Substitutions in an antibody Fv against a Geodermatophilaceae anti-sigma regulatory factor

The starting design is an antibody Fv that sits across the strands and neighbouring loops of its target, an anti-sigma regulatory factor (Ser/Thr protein kinase) from Geodermatophilaceae. All structures and binding changes here are computed, with nothing measured in a lab.

Target sequence: MLDDSWPQKSPPGLRGDVWQWDLSSVAQLPTVRADLRRVLGDAPAVDTDESFEERFLLAFEELASNGLRHGGRPVRARVTATGDGWLIDVSDSLTERPPQPAIGRDPAQGGLGLLLTARLTSAHGWHVTAGRKHVWACCR

Starting design: VH: QVQLVQSGAEVKKPGASVKVSCKAFGYIFTSYYIHWVRQAPGQGLEWVGWINPFSGSTNYAQKFQGRVTMTRDTSISTAYMELSRLRSDDTAVYYCARELWYYEEDDDLYYWGQGTMVTVSS VL: DIQMTQSPSSVSASVGDRVTIACRASQSIGKNLNWYQQRPGKAPQLLIYAASSLQSGVPSRFSGSGSGTDFTLTINSLQPEDFATYYCQQIRSYPYTFGGGTKLEIK

Co-folded model of the target and the binder:
Amino acid sequence: MLDDSWPQKSPPGLRGDVWQWDLSSVAQLPTVRADLRRVLGDAPAVDTDESFEERFLLAFEELASNGLRHGGRPVRARVTATGDGWLIDVSDSLTERPPQPAIGRDPAQGGLGLLLTARLTSAHGWHVTAGRKHVWACCR
Amino acid sequence: QVQLVQSGAEVKKPGASVKVSCKAFGYIFTSYYIHWVRQAPGQGLEWVGWINPFSGSTNYAQKFQGRVTMTRDTSISTAYMELSRLRSDDTAVYYCARELWYYEEDDDLYYWGQGTMVTVSS
Amino acid sequence: DIQMTQSPSSVSASVGDRVTIACRASQSIGKNLNWYQQRPGKAPQLLIYAASSLQSGVPSRFSGSGSGTDFTLTINSLQPEDFATYYCQQIRSYPYTFGGGTKLEIK
């Protein structure tokens, strides 16, 4: 069942290798994308369809852009490789402002990227921990 | 178990440079930022900056911009902080600390090195 | 830069007392505040994160409260091992500034 909302909940308890970046502008995203392509290419093979990398990178960039446009600095991105897939976590300091997908409202007000990300990922949500807001998505 | 082990005490003259090392054990070094914090004798704590060991990127407090350089060597899981053009008010204990990570099985969210005393005197 | 003001600068108290330490930020930091304990000759250790969440292994006699600009650390039923200096730190925005510290002396 597709859930276009972003529920307030923790991601699954996940362990694995982690990569992270401090984001200051969208201008960094091409460099981070190149890093991520290398990370994905070096990971142990998982039997996935050919679209996985493109779905992952799209989800990552939409969450990163959302944090940069609507969140509080510093904005941080983390990616965790787990046994079951990959976790994208973008955090920012504006804990009182939940992610706002464009469900039932004018997409010109933003949130279209979060709506698309929710449809491209196997799980997604947001939570507050350690004084930061985390917007996360799992890709398989 | 997580441990950060720092290099030994240094005595320097004004105008010199010092490079303090911080070797990490018990976790994946590139997964967590290393922060540097200093404490002058009898004084409080002062944040110097951080390094991302994965990318090598850094962020320095403006007070230290131009005098501090943070680097790392991922092959030996070691972070470095170099402070140049030393003056007497740089006399302090310099700590490295691993950044908070809330997904760890280990309940400790922050780990500190033992500190490195840097004395600047003529 | 966000300035952090701690008070009092020192306090003397007896075992069993309740001690309260205040920390005030120069602008709102939400709940982006940590508390640290530093025993003499030792590195600081995290006590409280996110203003009120206890770090694992920290005794329940420690508690933190507040949001925005005004924060407190409370120690109920003070113990001999609580002799230390306490620091708050904001992690809202760089640089991650500390308060001036509060030295707790046991009578």

Numbering runs sequentially along each chain and follows no antibody scheme. Binder residues are marked VH or VL, and unmarked residues belong to the target.

CDR-H1 and CDR-H2 lie along the target strand running from V18 to D22. VH S31 hydrogen bonds with V18 and Q20, VH N52 with the Q20 backbone, and VH Y33 with D22, while VH W50 rests against D22 and VH F54 against W19 and W21. In CDR-H3, VH E99 and VH E105 form salt bridges with R76 and R15 respectively. Between them, VH W101 meets R78, VH Y102 meets T129 and H134, and VH Y103 reaches P11 and D89.

VL Y49 and VL A50 cover target A130, and VL N32 and VL R92 hydrogen bond to the backbones of G131 and S93 respectively. VL Y94 lies against P74 and hydrogen bonds with D22 and R76. Each trial alters the template, meaning the best design so far, and is compared with it.

1. Should VH E99Q give us any concern about binding, or not? It should: binding is predicted to worsen greatly. In the template, this CDR-H3 glutamate forms a salt bridge with target R76. Glutamine has nearly the same shape and can still hydrogen bond, but it carries no charge. The variant cannot be placed reliably on the target, so its contacts are unknown, yet so large a loss from so modest a substitution suggests that the charge pairing matters. The template keeps VH E99.

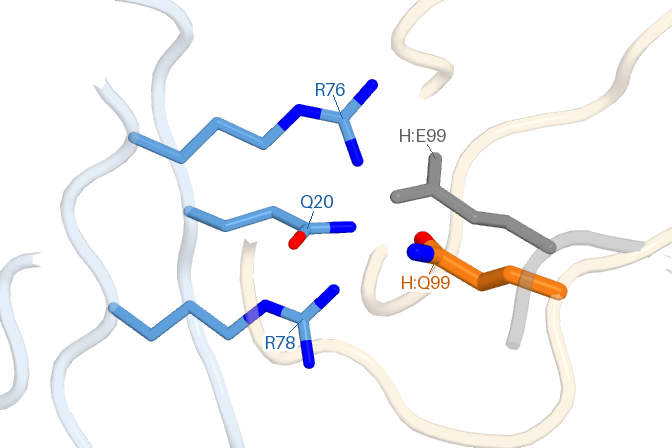
VH E99Q is laid onto the template's pose near target Q20, R76 and R78, with the old side chain in gray, the new one in orange and target residues in blue. These views use one predicted model apiece and draw its polar contacts as dashes; the discussion ignores those that don't recur across predictions.

2. Does VH S31G leave binding unchanged? No, predicted binding goes down. This CDR-H1 serine hydrogen bonds through its hydroxyl to the backbone of target V18, and through its own backbone to Q20. Glycine removes the hydroxyl and makes the loop more flexible, and either effect could loosen the hold on the strand. No dependable pose emerges to distinguish them, and the serine stays.

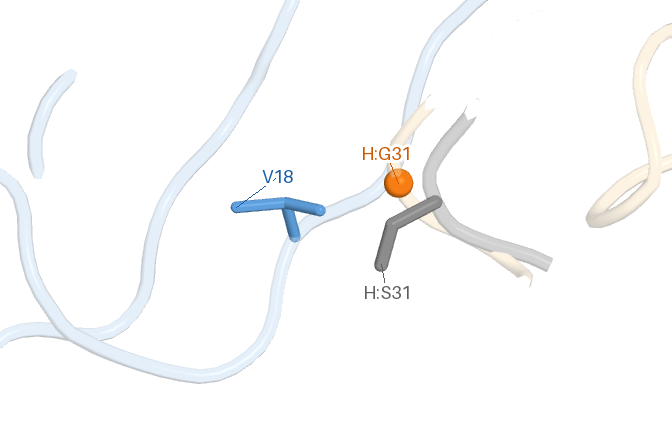
VH S31G is shown beside target V18.

3. What happens to binding when the binder carries VH S55T + VL K31S? It is predicted to improve greatly. VH S55, in CDR-H2, has no consistent contact with the target, whereas threonine brushes Q20, W21 and D35. In CDR-L1, VL position 31 only grazes target G131, whether lysine or serine. Threonine's extra methyl may fill a little space between the target's strand and helix, or removing a lysine may help near target R132. Such faint contacts do not explain the size of the gain, and neither substitution can be credited alone. Both enter the template.

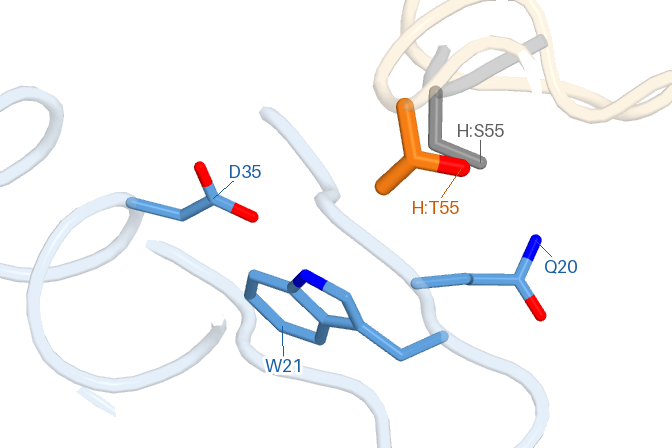
VH S55T is shown with target Q20, W21 and D35.

4. With VL Y94F, would you expect a stronger or a weaker binder? Much weaker, by the prediction. In the current template, this CDR-L3 tyrosine hydrogen bonds to target D22. Phenylalanine keeps the ring and lacks only the hydroxyl, and the variant has no trustworthy pose. The likely lesson is that the D22 carboxylate, surrounded by binder aromatics, needs a hydrogen bond donor here. VL Y94 is retained.

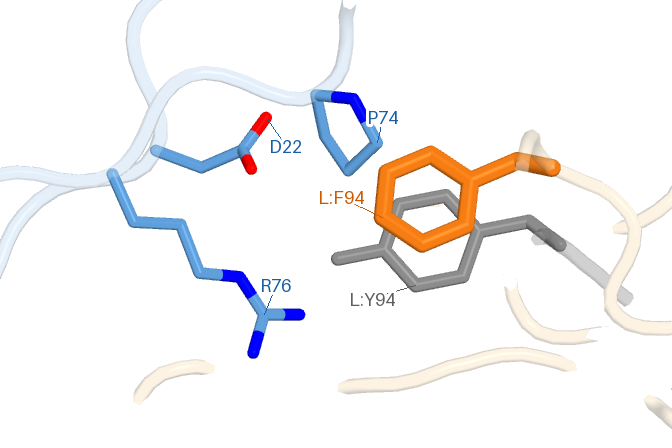
VL Y94F is shown with target D22, P74 and R76.

5. Is binding diminished in the VL S93D variant? No, it is predicted to be enhanced. The CDR-L3 serine makes no lasting contact, and the aspartate only skims target P74. The clearer change is next door, where VL R92 gains hydrogen bonds to the backbone of target R73 and to target S93. The aspartate may therefore act indirectly, with its negative charge helping to orient the arginine or settle the loop. VL S93D joins the template.

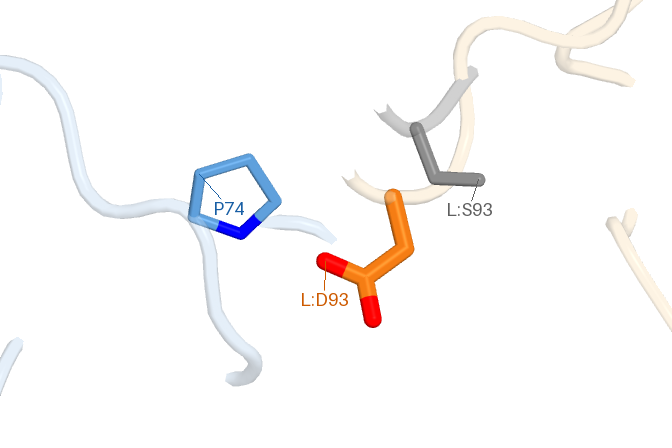
VL S93D is shown beside target P74.

6. Is VH Y32P + VH T55A anything to worry about, or not? It is, as modelled binding falls sharply. VH Y32 in CDR-H1 lightly touches target Q20, and proline makes no stable contact. At VH position 55, alanine still grazes W21 and D35 but no longer reaches Q20. New contacts with Q20 from VH Y33 and VH E99 do not compensate. Proline restricts the backbone and could distort the loop between VH S31 and VH Y33, while alanine gives up threonine's branch and hydroxyl. Their shares of the loss cannot be separated, and neither is kept.

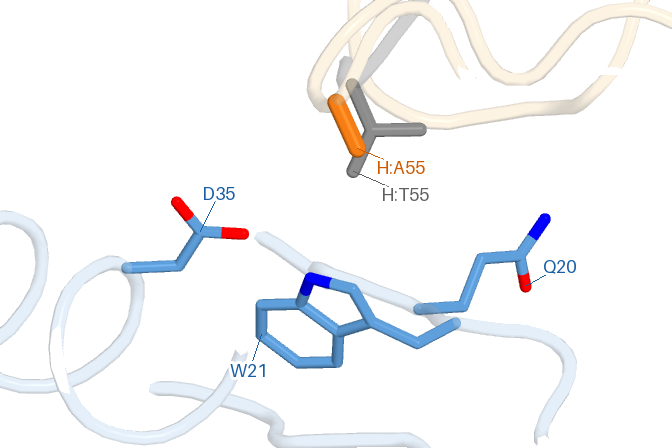
VH T55A is shown with target Q20, W21 and D35.

7. Does binding stay the same with VL R92S? No, it is computed to go down. The CDR-L3 arginine hydrogen bonds to the backbone of target R73, and both bonds to and rests against target S93. Serine makes only glancing contact with R73, P74 and S93, so it seems too short to engage these loops. VL Y94 gains a hydrogen bond to R76, but VH Y102 loses its contact with A130. The arginine stays.

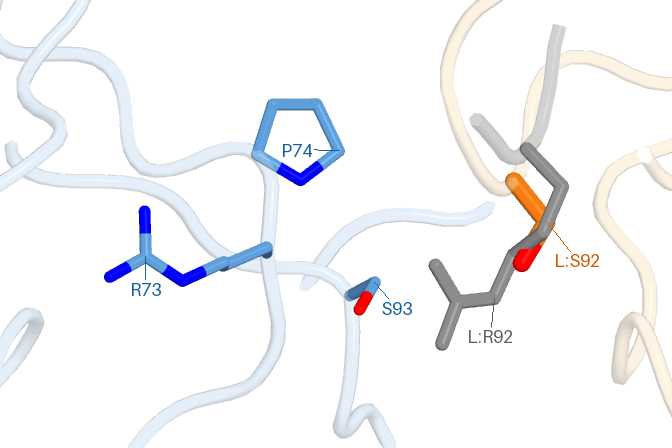
VL R92S is shown with target R73, P74 and S93.

8. What becomes of binding when the binder carries VH F54W? It is predicted to deteriorate badly. The template's CDR-H2 phenylalanine nestles between W19 and W21 on the target's strand and D35 and V39 on its helix. Tryptophan keeps W19, W21 and V39 but loses D35, while VH Y33 picks up Q20. These small shifts hardly account for so large a drop. A plausible inference is that this mostly hydrophobic site matches the shape of a phenyl ring and accepts the larger indole awkwardly. VH F54 remains.

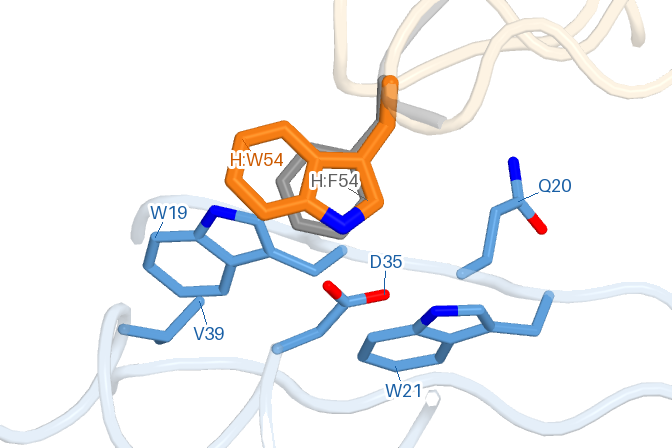
VH F54W is shown among target W19, Q20, W21, D35 and V39.

9. Would VH F54V + VH Y102H make a stronger or a weaker binder? A far weaker one is predicted. In the template, VH F54 spans the site between strand and helix, and VH Y102 in CDR-H3 leans on target A130. The variant's placement is too uncertain to read contacts from. Valine probably leaves much of the phenylalanine's space empty, and histidine offers A130 a smaller, more polar ring. The result fits a need for phenylalanine's shape, although either substitution could be responsible. Both are discarded.

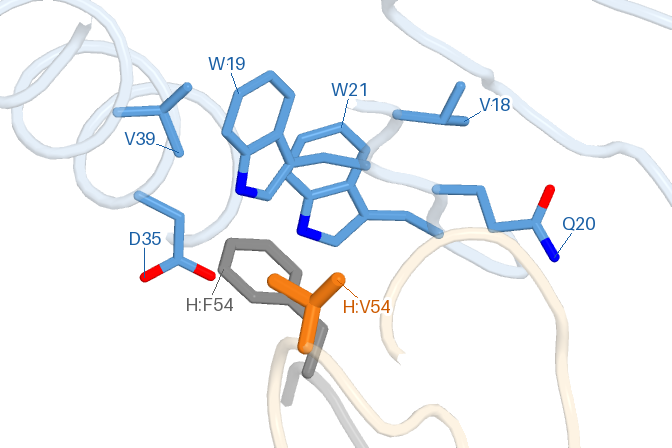
VH F54V is shown among target V18, W19, Q20, W21, D35 and V39.

10. Is binding to the target diminished by VL R92G? Yes, the prediction has it diminished. Like serine, glycine only brushes target R73, P74 and S93, giving up the arginine's hydrogen bonds and packing. VL Y94 again gains a bond to R76 without making up the difference. Since both small residues fare alike, the loss of the long donor side chain is a likelier cause than glycine's flexibility. The template is unchanged.

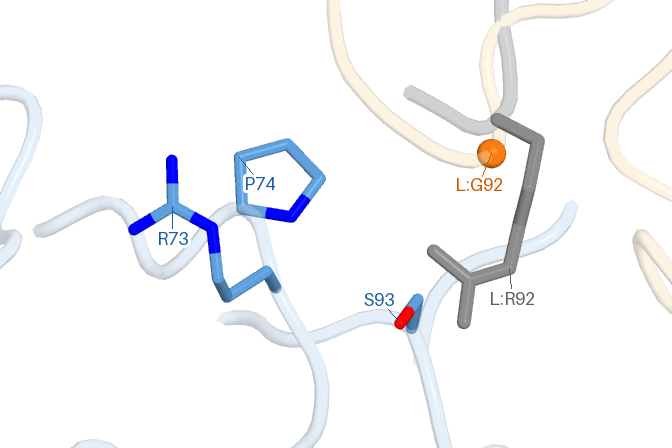
VL R92G is shown with target R73, P74 and S93.

11. Should VH S31H + VH E104Q concern us, or not? It should, since binding is predicted to worsen. Histidine preserves the serine's hydrogen bonds with target V18 and Q20 and adds packing against D17 and V18. VH position 104, in CDR-H3, just reaches target L14 as either glutamate or glutamine. Elsewhere, VH Y33 gains contact with Q20 and VL Y94 bonds to R76, but VH F54 loses D35. Added bulk in CDR-H1 or lost charge in CDR-H3 could be the cause, and this trial cannot say which. Neither is carried forward.

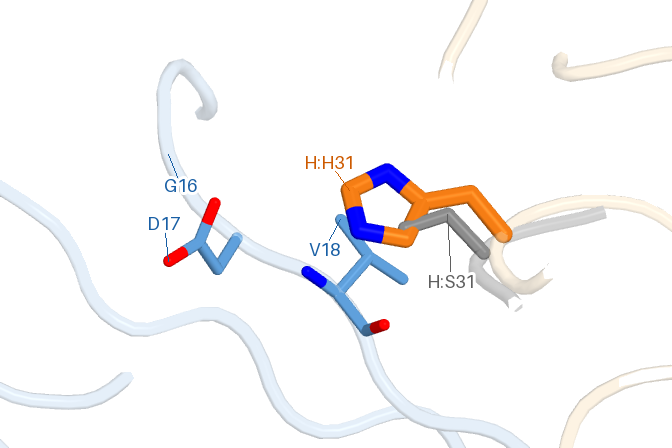
VH S31H is shown with target G16, D17 and V18.

12. Does VH Y33K leave binding as it is? No, predicted binding drops steeply. The CDR-H1 tyrosine hydrogen bonds to the backbone of target D22 and lies against D22 and R76. Lysine might seem a good partner for the aspartate, but the variant finds no reliable pose. It replaces a flat ring with a flexible chain and would bring positive charge close to R76, and both changes are probably unfavourable. The template keeps VH Y33.

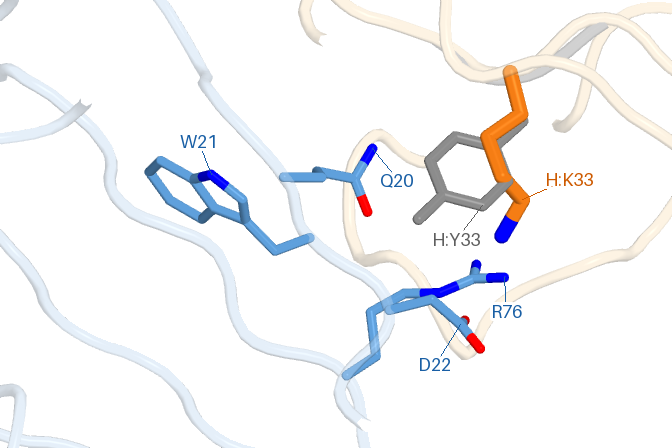
VH Y33K is laid onto the template's pose near target Q20, W21, D22 and R76.

13. What happens to binding with VH T55H? It is expected to deteriorate greatly. Threonine sits in light contact with target Q20, W21 and D35, while the histidine variant cannot be positioned with confidence. The imidazole ring may be too large for the space beside VH F54, though that remains an inference. A position with only faint contacts can evidently still be selective. Threonine stays.

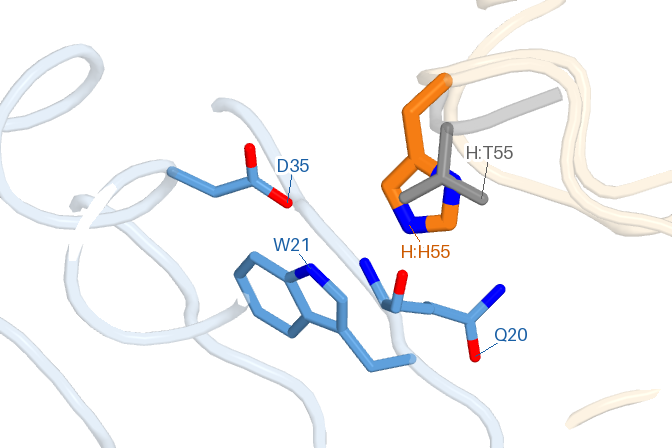
VH T55H is shown with target Q20, W21 and D35.

14. If VH S31H is made alone, would you call the result a stronger or a weaker binder? Weaker, as modelled. Histidine again keeps the hydrogen bonds with target V18 and Q20 and presses against D17 and V18. VH Y33 gains Q20, while VL Y94 loses its packing against D22. The histidine is thus enough to cause a loss without VH E104Q, although its own contacts do not explain why. With glycine also unfavourable, the position seems to suit a small polar side chain, and VH S31 is retained.

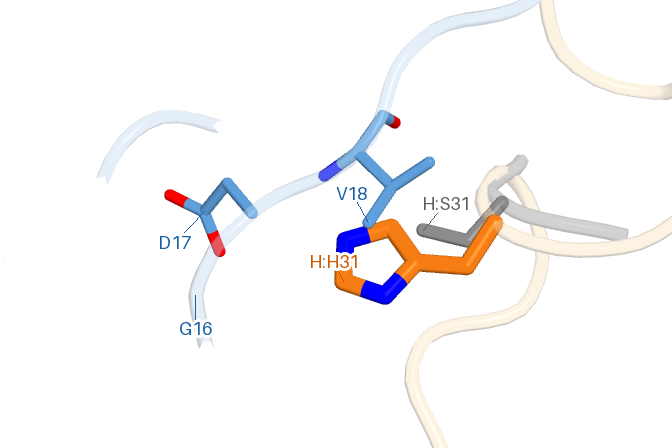
VH S31H is shown beside target G16, D17 and V18.

15. Is binding diminished in the VH W50H variant? Yes, it is predicted to be diminished. The CDR-H2 tryptophan lies against target D22, whereas the smaller histidine only grazes D22 and R76. VH Y33 gains contact with Q20, VH Y102 with H134 and VL Y94 with R76, yet the design still fares worse. The broad indole probably covers D22 in a way that histidine cannot. VH W50 stays.

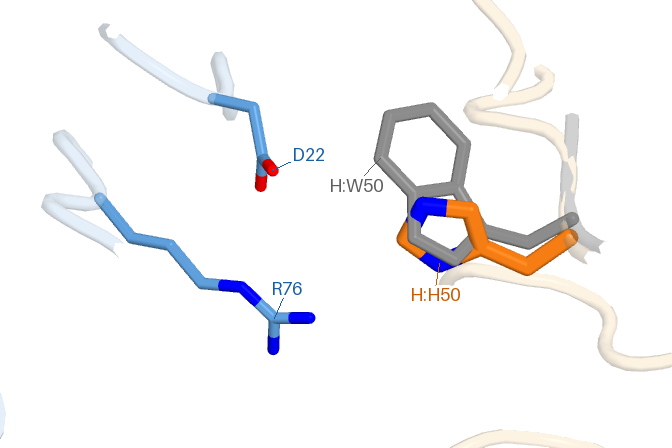
VH W50H is shown with target D22 and R76.

The best design overall is the template from trial 5, which carries VH S55T + VL K31S + VL S93D. It is predicted to bind far better than the starting design, and its interface is modelled with confidence.

Final design: VH: QVQLVQSGAEVKKPGASVKVSCKAFGYIFTSYYIHWVRQAPGQGLEWVGWINPFTGSTNYAQKFQGRVTMTRDTSISTAYMELSRLRSDDTAVYYCARELWYYEEDDDLYYWGQGTMVTVSS VL: DIQMTQSPSSVSASVGDRVTIACRASQSIGSNLNWYQQRPGKAPQLLIYAASSLQSGVPSRFSGSGSGTDFTLTINSLQPEDFATYYCQQIRDYPYTFGGGTKLEIK

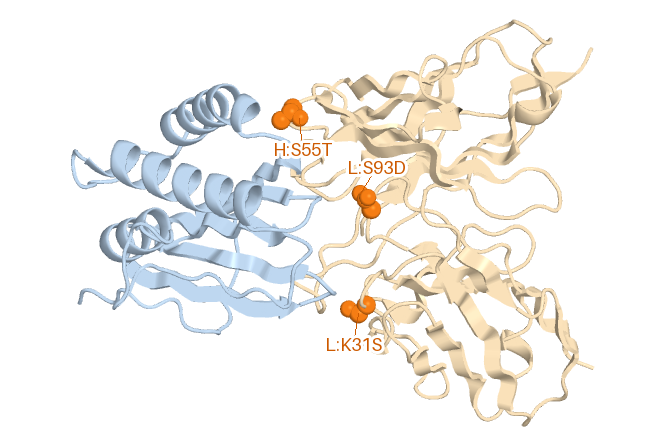
The whole final complex is shown with the target in pale blue, the binder in pale orange and the side chains that differ from the start as orange spheres.

The predictions favour a binder that surrounds target D22 and R76 with a negative charge at VH E99, tyrosines able to hydrogen bond at VH Y33 and VL Y94, and a broad ring at VH W50. Along the strand from V18 to W21 and its neighbouring helix, they favour a small hydroxyl side chain at VH S31, a phenyl ring at VH F54 and a compact residue at VH T55, whose gain is seen only together with VL K31S. At the target loops bearing R73 and S93, they favour the long donor VL R92 with the acidic VL D93 beside it. VH N52, VH W101, VH Y102, VH Y103, VL N32 and VL A50 complete the modelled interface, but no trial isolates their preferences.

The predictions argue against neutralising the partner of R76, removing the VL Y94 hydroxyl, putting lysine at VH position 33, or shrinking VH S31, VH W50 or VL R92. They also disfavour the bulkier rings tried at VH positions 31, 54 and 55. Against this target, extra contacts alone do not ensure better predicted binding, and side chains matched in size, charge and hydrogen bonding fare best.